# Interface review of an antibody Fv against a phosphate ABC transporter substrate-binding protein

The target was a bacterial phosphate ABC transporter substrate-binding protein, or possibly one domain of it. Its site combined helical surfaces and neighbouring loops, with hydrophobic patches lying among basic side chains.

Target sequence: MKTAIIIFLSTIMLSTLSSADEYVVISNPKMKDLSTTQIKAIFLKKITVIDSINAVPVNLGAMDPIREKFENKIVEMNFERLKSYWTKEHYIGKRPPVSMQSEESVKTFIKNVEGAIGYINAKNLDNSVKVLYRWSE

Starting Fv: VH: EVQLVQSGAEVKKPGASVKVSCKASGYTFTNYGIHWVRQAPGQGLEWIGYIIVLIRVPTYARKFQGRVTMTADTSTSTVYMELSSLRSEDTAVYYCARSALFRFTGMDYWGQGTLVTVSS VL: DVQVTQSPSSLSASVGDRVTITCRSSQSLDDPFGFGKLSWYLHKPGKAPQLLIYEVSSRASGVPDRFSGSGSGTDFTLTISSLQPEDFATYYCQQSLIVPYTFGQGTKVEIK

The predicted pose of the binder on its target:
């Protein structure tokens, strides 16, 4: 009487998860929820007031890679399109959003300025600001 | 009229600290940042950093990171720059200057300068 | 850091001369704003620097129209169309796009 022992070898598949970066559009807590279309219009300064609150868009510095990701995703314009847009707007007296030199500076500005809207990496998010939109790259 | 009035000249020994004040008047203090720029004898202008007064957030040139502290007191409309671990090459005239936060018009008004001498 | 290099380092000129000073950055000062973040300052010994030009070509308040700025990308020019006695000074350009906001080394304009 032969008893066959079947040994199942299970292959442990070790998958490394590539960390996808997640980004957030954030606002002062007093700002209402906004659509991505409204956020785009605010950053192009086509909308300057929401519910009697002056909208204050804030960019990261020109060399920050998060700025390019936000501009592509939300503003839907690349560097050359934005350069052309702001060149035209400059001649009629409009100026682009103020730039901050770090995500921490963006959060501090948004916390303290009514109507402020900006963007950061989600890993730097805390409860001092309101999230308007979230996306992954 | 817009004025930026700085504290008087300082003589310091190597390893000490210096704190220079810059008192603003004639404009809405929180609408501007305050830059600090120095000029060593026989040298050009060197940017040290700036502070966004509205939110009291400074940004420093990497060269000065760890040695410089900029603060703002809105109740007295005064900005301070403190430079620590002084060396002889820190001998310079130190200027404060304002720039508009929401309109980039350069550094349009400057303080009179403060001579800091670090004697060896 | 963005390097900003002026040319010439010094020059001699007479009252009434047209003077041109160039400023060259190690990388483009263009950004989505559409204007280079490039300013020009005048500095005399014992006095605070004075803003002349901001955003490449905009004259600061009270600056005479003989001062003009131009350029884009990496190359910028300050022009004094007719040099006056009060214009003998050292001139600095400054980029304010990328921290640290570096100055050029200066151009000393001396009387011939």
């Amino acid at each position: 009487m032969k008893t066959a022992i079947i040994i199942f070898l299970s292959t442990i598949m070790l998958s490394t998860l590539s960390s996808a970066d997640e980004y957030v559009v954030i606002s002062n807590p007093k700002m209402k929820d906004l659509s991505t279309t409204q956020i785009k219009a605010i950053f192009l300064k086509k909308i300057t007031v929401i519910d009697s609150i002056n909208a204050v868009p804030v960019n990261l510095g020109a060399m920050d890679p998060i700025r390019e990701k936000f501009e592509n995703k939300i503003v839907e314009m690349n560097f050359e399109r934005l350069k052309s847009y702001w060149t035209k707007e400059h001649y009629i007296g409009k100026r682009p959003p103020v730039s901050m030199q770090s995500e921490e500076s963006v959060k501090t500005f948004i916390k303290n300025v009514e109507g402020a809207i900006g963007y950061i990496n989600a890993k730097n998010l805390d409860n001092s600001v309101k999230v308007l939109y979230r996306w992954s790259e | 009229e817009v004025q930026l009035v700085q504290s008087g000249a300082e003589v310091k020994k190597p390893g000490a600290s210096v704190k220079v004040s810059c008192k603003a008047s004639g404009y809405t203090f929180t609408n501007y940042g305050i830059h600090w720029v120095r000029q060593a004898p026989g040298q050009g202008l060197e940017w040290i950093g700036y502070i966004i007064v509205l939110i009291r957030v400074p940004t420093y040139a990497r060269k000065f990171q760890g040695r410089v502290t900029m603060t703002a007191d809105t109740s007295t409309s005064t900005v301070y720059m403190e430079l620590s671990s002084l060396r002889s090459e820190d001998t310079a005239v130190y200027y404060c200057a304002r720039s508009a936060l929401f309109r980039f018009t350069g550094m349009d008004y400057w303080g009179q300068g403060t001579l800091v001498t670090v004697s060896s | 850091d963005v390097q900003v290099t002026q040319s010439p380092s010094s020059l001699s000129a007479s009252v009434g001369d047209r003077v041109t000073i160039t400023c060259r950055s190690s990388q483009s000062l263009d950004d989505p704003f559409g204007f280079g973040k490039l300013s020009w300052y005048l500095h005399k010994p014992g006095k605070a620097p004075q803003l002349l030009i901001y955003e490449v070509s905009s004259r600061a308040s009270g600056v005479p129209d003989r001062f003009s700025g131009s350029g884009s990308g990496t190359d910028f020019t300050l022009t004094i169309s007719s040099l006056q006695p009060e214009d003998f000074a050292t001139y600095y350009c400054q980029q304010s796009l990328i921290v640290p906001y570096t100055f050029g080394q200066g151009t000393k304009v001396e009387i011939k």

Every structure described here was computed, and each gain, loss or lack of change in binding was likewise an estimate, not a measurement. Binder residues are labelled HC (heavy chain) or LC (light chain), and unlabelled residues belong to the target. Numbering is sequential along each chain and follows no antibody scheme.

In the starting model, the heavy chain met Met100, Gln101 and the helix bearing Thr108 and Phe109. The light chain also reached Gln101, lay against Ala62, Met63, Phe79, Leu82, His90 and Pro96, and formed salt bridges with Arg67, Lys83 and Arg95. Each mutant was compared with its parent, the best design up to that point.

## Contacts across both chains

The first mutant combined HC L54K, LC P32S and LC Y101E, and computed binding went down sharply. In the parent, HC Leu54 had grazed Phe109 and Val113, LC Pro32 had rested on Phe79 and Leu82, and LC Tyr101 had hydrogen-bonded to Gln101. The mutant could not be placed reliably on the target. Putting charged or polar groups beside two hydrophobic patches was a plausible cause, though no one substitution could be blamed.

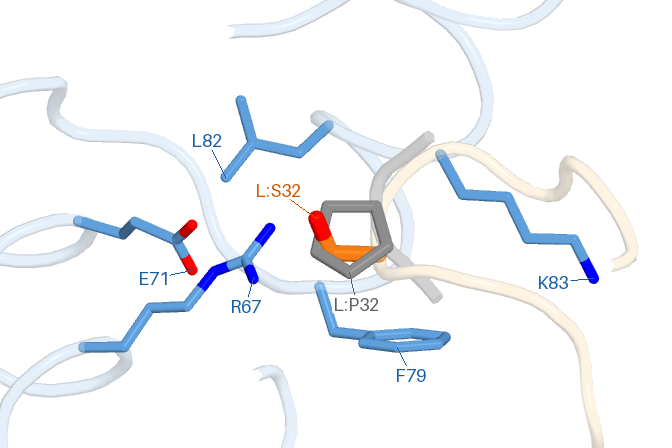
LC P32S overlaid on the parent's pose near Phe79 and Leu82, with the old side chain gray, the new one orange and target residues blue. In every panel, a dashed line is a polar contact in that particular model; only those that persist from model to model count as bonds in the text.

HC F102I, LC D31V and LC I98F together were expected to reduce affinity greatly. HC Phe102 had lain against Phe109 and LC Ile98 against Met63, while LC Asp31 had paired with Arg67. Valine could not keep that salt bridge, and the other substitutions reshaped nonpolar contacts. With no dependable model of the complex, their separate effects remained unknown.

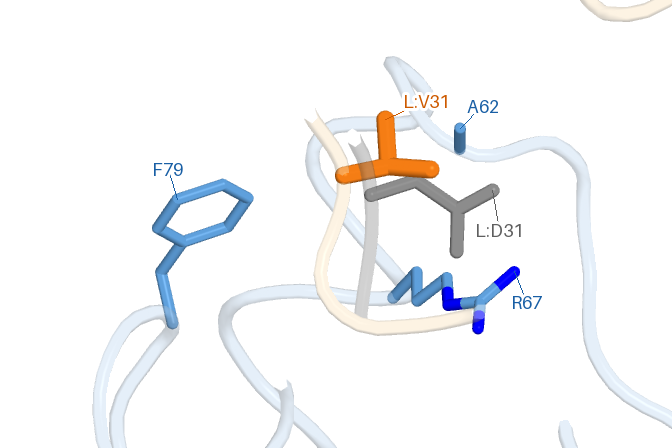
LC D31V beside Ala62, Arg67 and Phe79.

A large fall in computed binding followed HC I52L, HC I55V and HC T59V. All three lay in CDR-H2, where HC Ile52 had touched Met100, HC Ile55 had covered Thr108 and Phe109, and HC Thr59 had met Gln101. Although the substitutions only moved a branch, removed a carbon and swapped a hydroxyl for a methyl, the binding geometry became uncertain. This suggested that hydrophobicity alone was not enough for this loop.

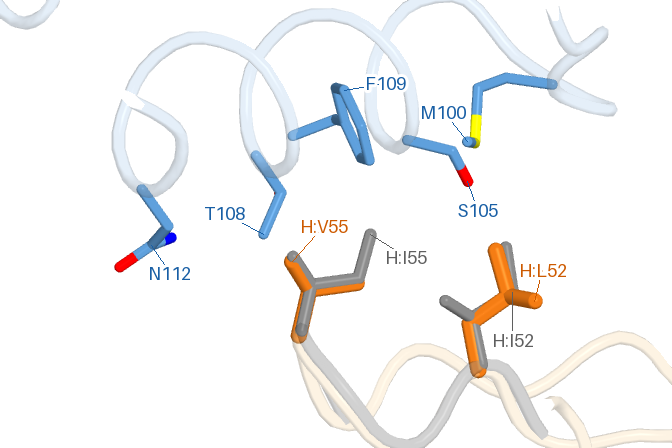
HC I55V and HC I52L overlaid on the parent's pose, with Met100, Thr108 and Phe109.

With HC Y50D, HC L101I and LC Q27F, predicted affinity dropped steeply. The original residues had made only glancing contacts: HC Tyr50 with Gln101, HC Leu101 with Val98 and Phe109, and LC Gln27 with Met63. These did not explain so large a loss, and the mutant gave no trustworthy pose. Disturbed support for the binder's own loops was one possibility.

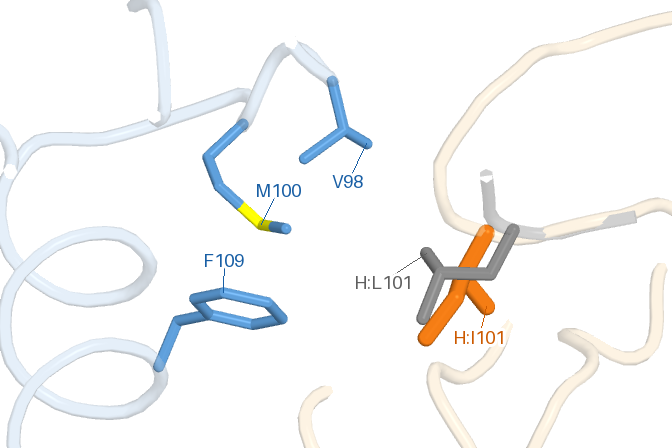
HC L101I overlaid on the parent's pose near Val98, Met100 and Phe109.

The mutant carrying HC V57Y, LC E55D and LC I98M was predicted to bind far more weakly. HC Val57 had sat on Thr108, LC Glu55 had paired with Arg95, and LC Ile98 had contacted Met63. The new contacts could not be established, but tyrosine may have crowded the helix, or the shorter acid may have fallen short of Arg95. The starting design remained the parent.

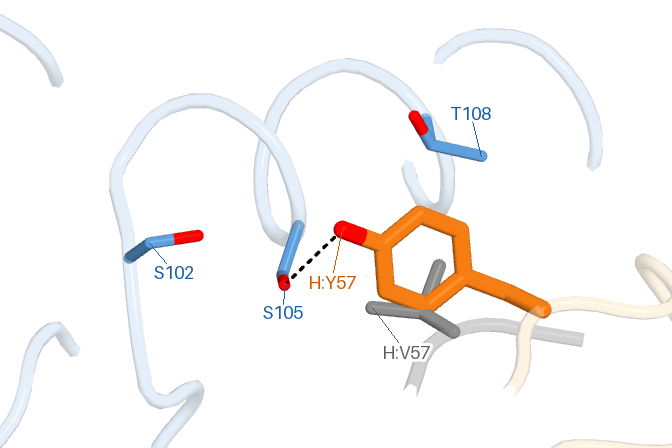
HC V57Y alongside Ser102, Ser105 and Thr108.

## CDR-L1 at Arg67 and Pro96

LC F33E sent computed binding up sharply. The phenylalanine had leaned on Pro96; glutamate kept that contact, lay along Arg67 in a salt bridge and hydrogen-bonded to Ser99. An acid apparently suited this spot because it could engage polar groups that an aromatic ring could not pair with in the same way.

Elsewhere, LC Asp31 lost its bridge to Arg67 and LC Leu97 left Ala62. HC Leu54 settled against Phe109, and HC Leu101 and HC Phe102 against Val98. This mutant became the parent.

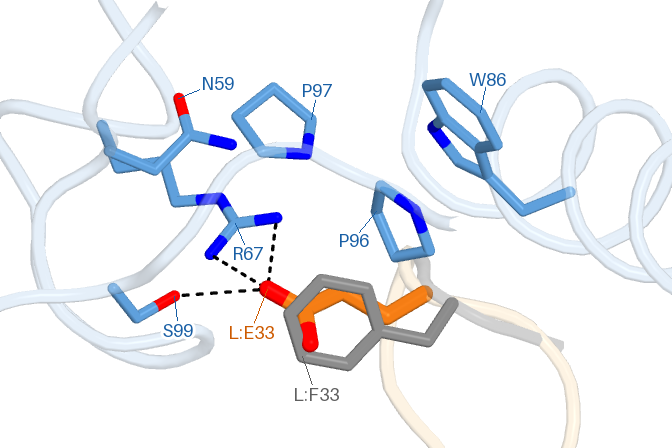
LC F33E among Arg67, Trp86, Pro96 and Ser99.

## The helices bearing Phe109 and His90

HC I55W was expected to reduce affinity severely. The isoleucine had fitted against Thr108 and Phe109, whereas the tryptophan mutant had no well-defined position on the target. The indole was probably too bulky. Valine had also appeared here in an unfavourable combination, consistent with a narrow preference for shape, though only tryptophan was tested alone.

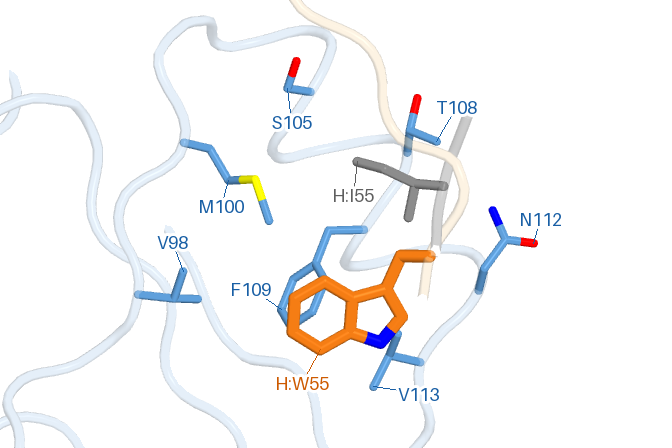
HC I55W with Thr108, Phe109, Asn112 and Val113.

Computed binding went far down with HC Y50T, LC D30E and LC F35T. In the parent, HC Tyr50 had skimmed Gln101, LC Asp30 had touched Phe79 and paired with Lys83, and LC Phe35 had spanned Thr87, His90 and Tyr91. No reliable complex emerged. Threonine was unlikely to cover as much helix as the ring had, although the longer acid or the lost tyrosine may also have mattered.

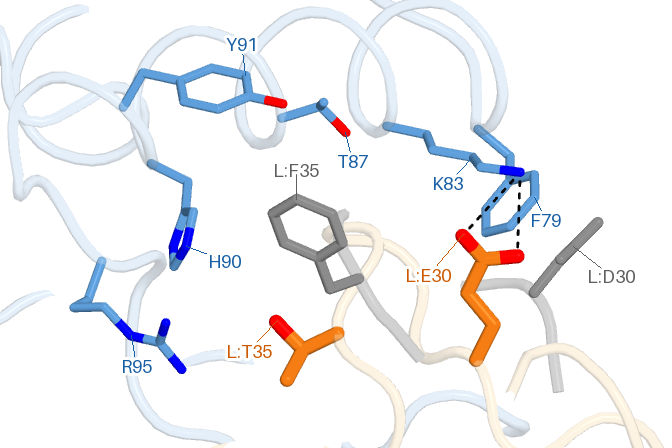
LC D30E and LC F35T facing Phe79, Lys83, Thr87, His90 and Tyr91.

HC F102W left computed binding essentially unchanged. Tryptophan retained the phenylalanine's contacts with Val98 and Phe109 and added Val56, while HC Leu54 lost its packing against Phe109. The position seemed to have room for a larger aromatic, with the gain and loss perhaps cancelling. The substitution was not carried forward.

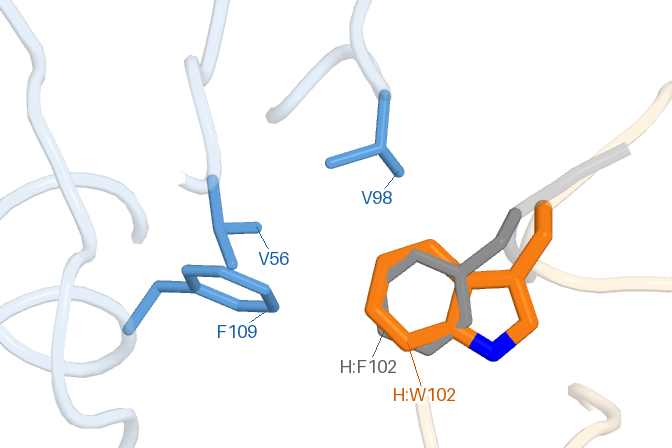
HC F102W next to Val56, Val98 and Phe109.

Combining LC G34I, LC F35L and LC V99L lowered predicted affinity greatly. LC Gly34 had sat just within reach of Lys83, Trp86 and Thr87, LC Phe35 had covered Thr87, His90 and Tyr91, and LC Val99 had met Gln101. The mutant's placement was uncertain. A branched residue in place of glycine could have strained the loop or crowded the helix, and leucine lacked the broad face of the ring it replaced.

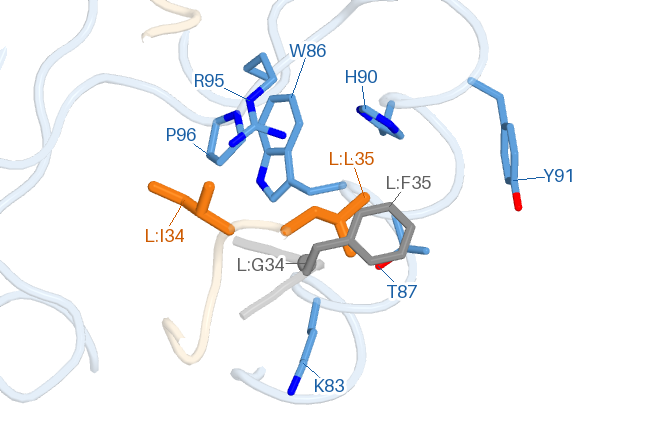
LC F35L and LC G34I near Trp86, Thr87, His90 and Tyr91.

## Around Met63

HC N31S, HC R103E and LC I98S produced a large decrease in computed binding. HC position 31 made no stable contact before or after. HC Arg103 had lain against Arg95 despite their like charges, and glutamate lost that contact without forming a salt bridge. LC Ser98 only brushed Met63 and Gln101, where isoleucine had packed against Met63. CDR-L1 also lost packing with Ala62, Arg67 and Phe79 at individual positions. These losses probably outweighed any relief of repulsion.

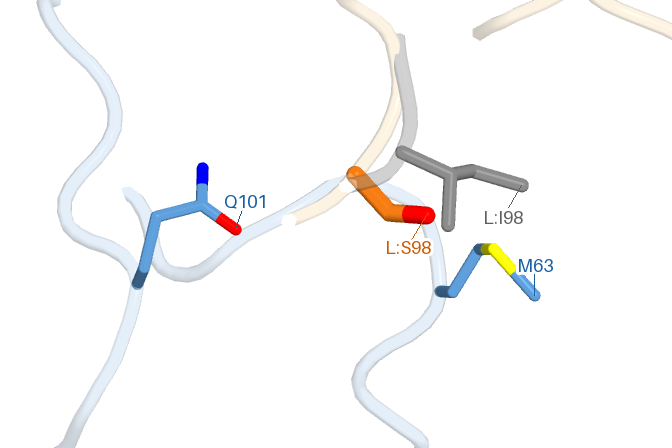
LC I98S beside Met63 and Gln101.

LC D31S was expected to enhance affinity. Aspartate and serine both made only faint contact with Ala62, Met63, Phe79 and Lys83, so the contacts did not explain the gain. One inference was that, with LC Glu33 now paired to Arg67, the aspartate had become a surplus charge in an acidic loop. The earlier valine had been tried in combination, while the aspartate still held its bridge. Serine was kept in the new parent.

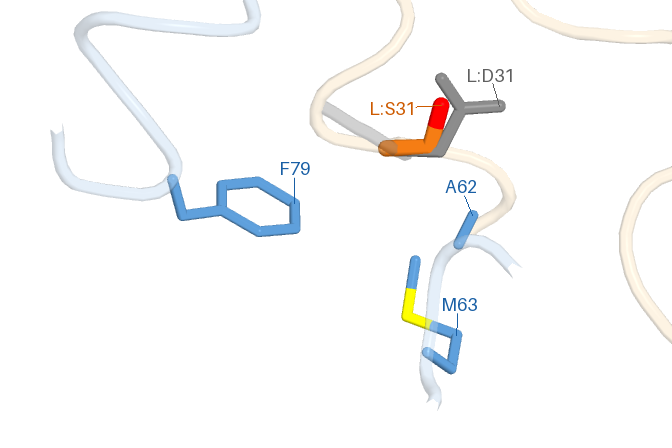
LC D31S with Ala62, Met63 and Phe79.

## CDR-L1 and CDR-H3 around the Pro96 loop

Computed binding went down for HC T105I, LC E33D and LC F35N. Neither residue at HC position 105 engaged the target consistently. LC Asp33 kept the Arg67 salt bridge and the Pro96 contact, but gave up the packing along Arg67 and the hydrogen bond to Ser99. LC Asn35 scarcely reached Thr87 and His90 and no longer met Tyr91. The parent was retained.

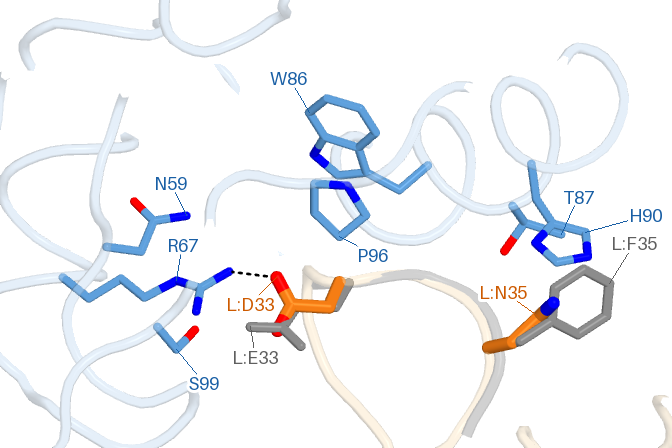
LC E33D and LC F35N near Arg67, Thr87, His90, Pro96 and Ser99.

On its own, LC E33D made no appreciable difference to predicted affinity. Aspartate again held the Arg67 bridge and the Pro96 contact while shedding glutamate's other interactions, which suggested that charge mattered more than length. It also pointed to LC F35N as the likelier cause of the preceding loss, although HC T105I was not excluded. The parent kept its glutamate.

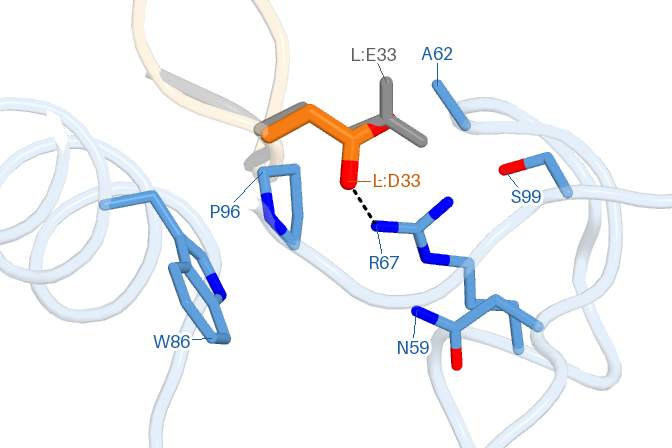
LC E33D beside Arg67, Pro96 and Ser99.

When HC G33Y and HC F104Q accompanied LC E33D, computed binding went up. Neither heavy-chain position had previously held a stable contact. HC Tyr33 now lightly touched Val98 and Ser99, HC Gln104 hydrogen-bonded to the backbone of Pro96, and LC Asp33 behaved as before. HC Arg103 traded its like-charge contact with Arg95 for a backbone hydrogen bond to that residue, although LC Lys37 now brought another positive charge close.

Since LC E33D alone had been neutral, the gain probably came from one or both heavy-chain substitutions. All three were carried forward.

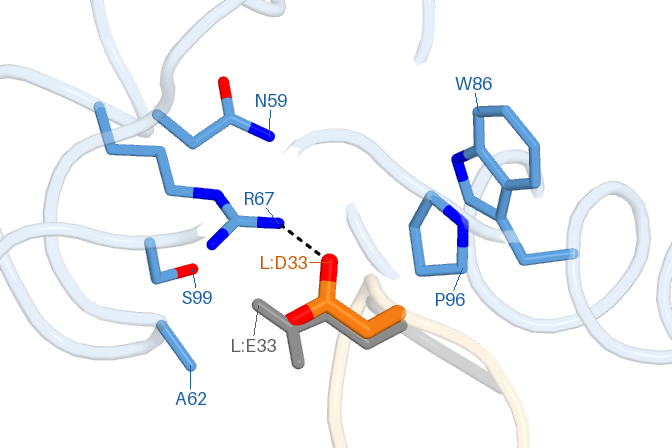
LC E33D with Asn59, Arg67, Trp86, Pro96 and Ser99.

## The whole interface

That last mutant was the best design overall, with a confidently modelled interface and computed binding far above the start. Its net substitutions were HC G33Y, HC F104Q, LC D31S and LC F33D.

Final Fv: VH: EVQLVQSGAEVKKPGASVKVSCKASGYTFTNYYIHWVRQAPGQGLEWIGYIIVLIRVPTYARKFQGRVTMTADTSTSTVYMELSSLRSEDTAVYYCARSALFRQTGMDYWGQGTLVTVSS VL: DVQVTQSPSSLSASVGDRVTITCRSSQSLDSPDGFGKLSWYLHKPGKAPQLLIYEVSSRASGVPDRFSGSGSGTDFTLTISSLQPEDFATYYCQQSLIVPYTFGQGTKVEIK

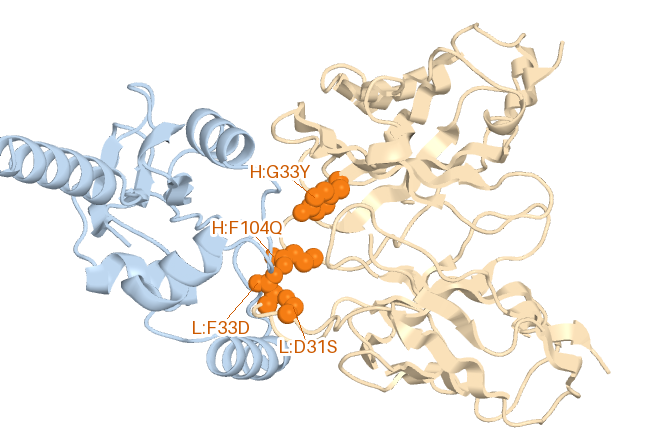
The whole final complex, with the target pale blue, the binder pale orange and side chains that differ from the start as orange spheres.

The predictions most clearly favoured an acid, of either length, at LC position 33 opposite Arg67. With that pair in place, they preferred serine to aspartate at LC position 31. LC Asp30 and LC Glu55 supplied the other salt bridges, to Lys83 and Arg95, and HC Gln104 offered a hydrogen-bond donor to the Pro96 backbone.

Around these polar contacts, the models favoured closely fitting nonpolar side chains. HC Ile52, HC Leu54, HC Ile55 and HC Val57 covered Met100 and the surface around Phe109, HC Leu101 met Val98, and HC position 102 accepted phenylalanine or tryptophan. LC Pro32 lay on Phe79 and Leu82, LC Phe35 gave the His90 helix an aromatic partner, and LC Ile98 covered Met63.

The clearest thing to avoid was tryptophan at HC position 55. On the weaker evidence of combined substitutions, the predictions also discouraged reshaping the CDR-H2 contacts, removing the ring of LC Phe35, and replacing LC Pro32 or LC Ile98 with a small polar residue.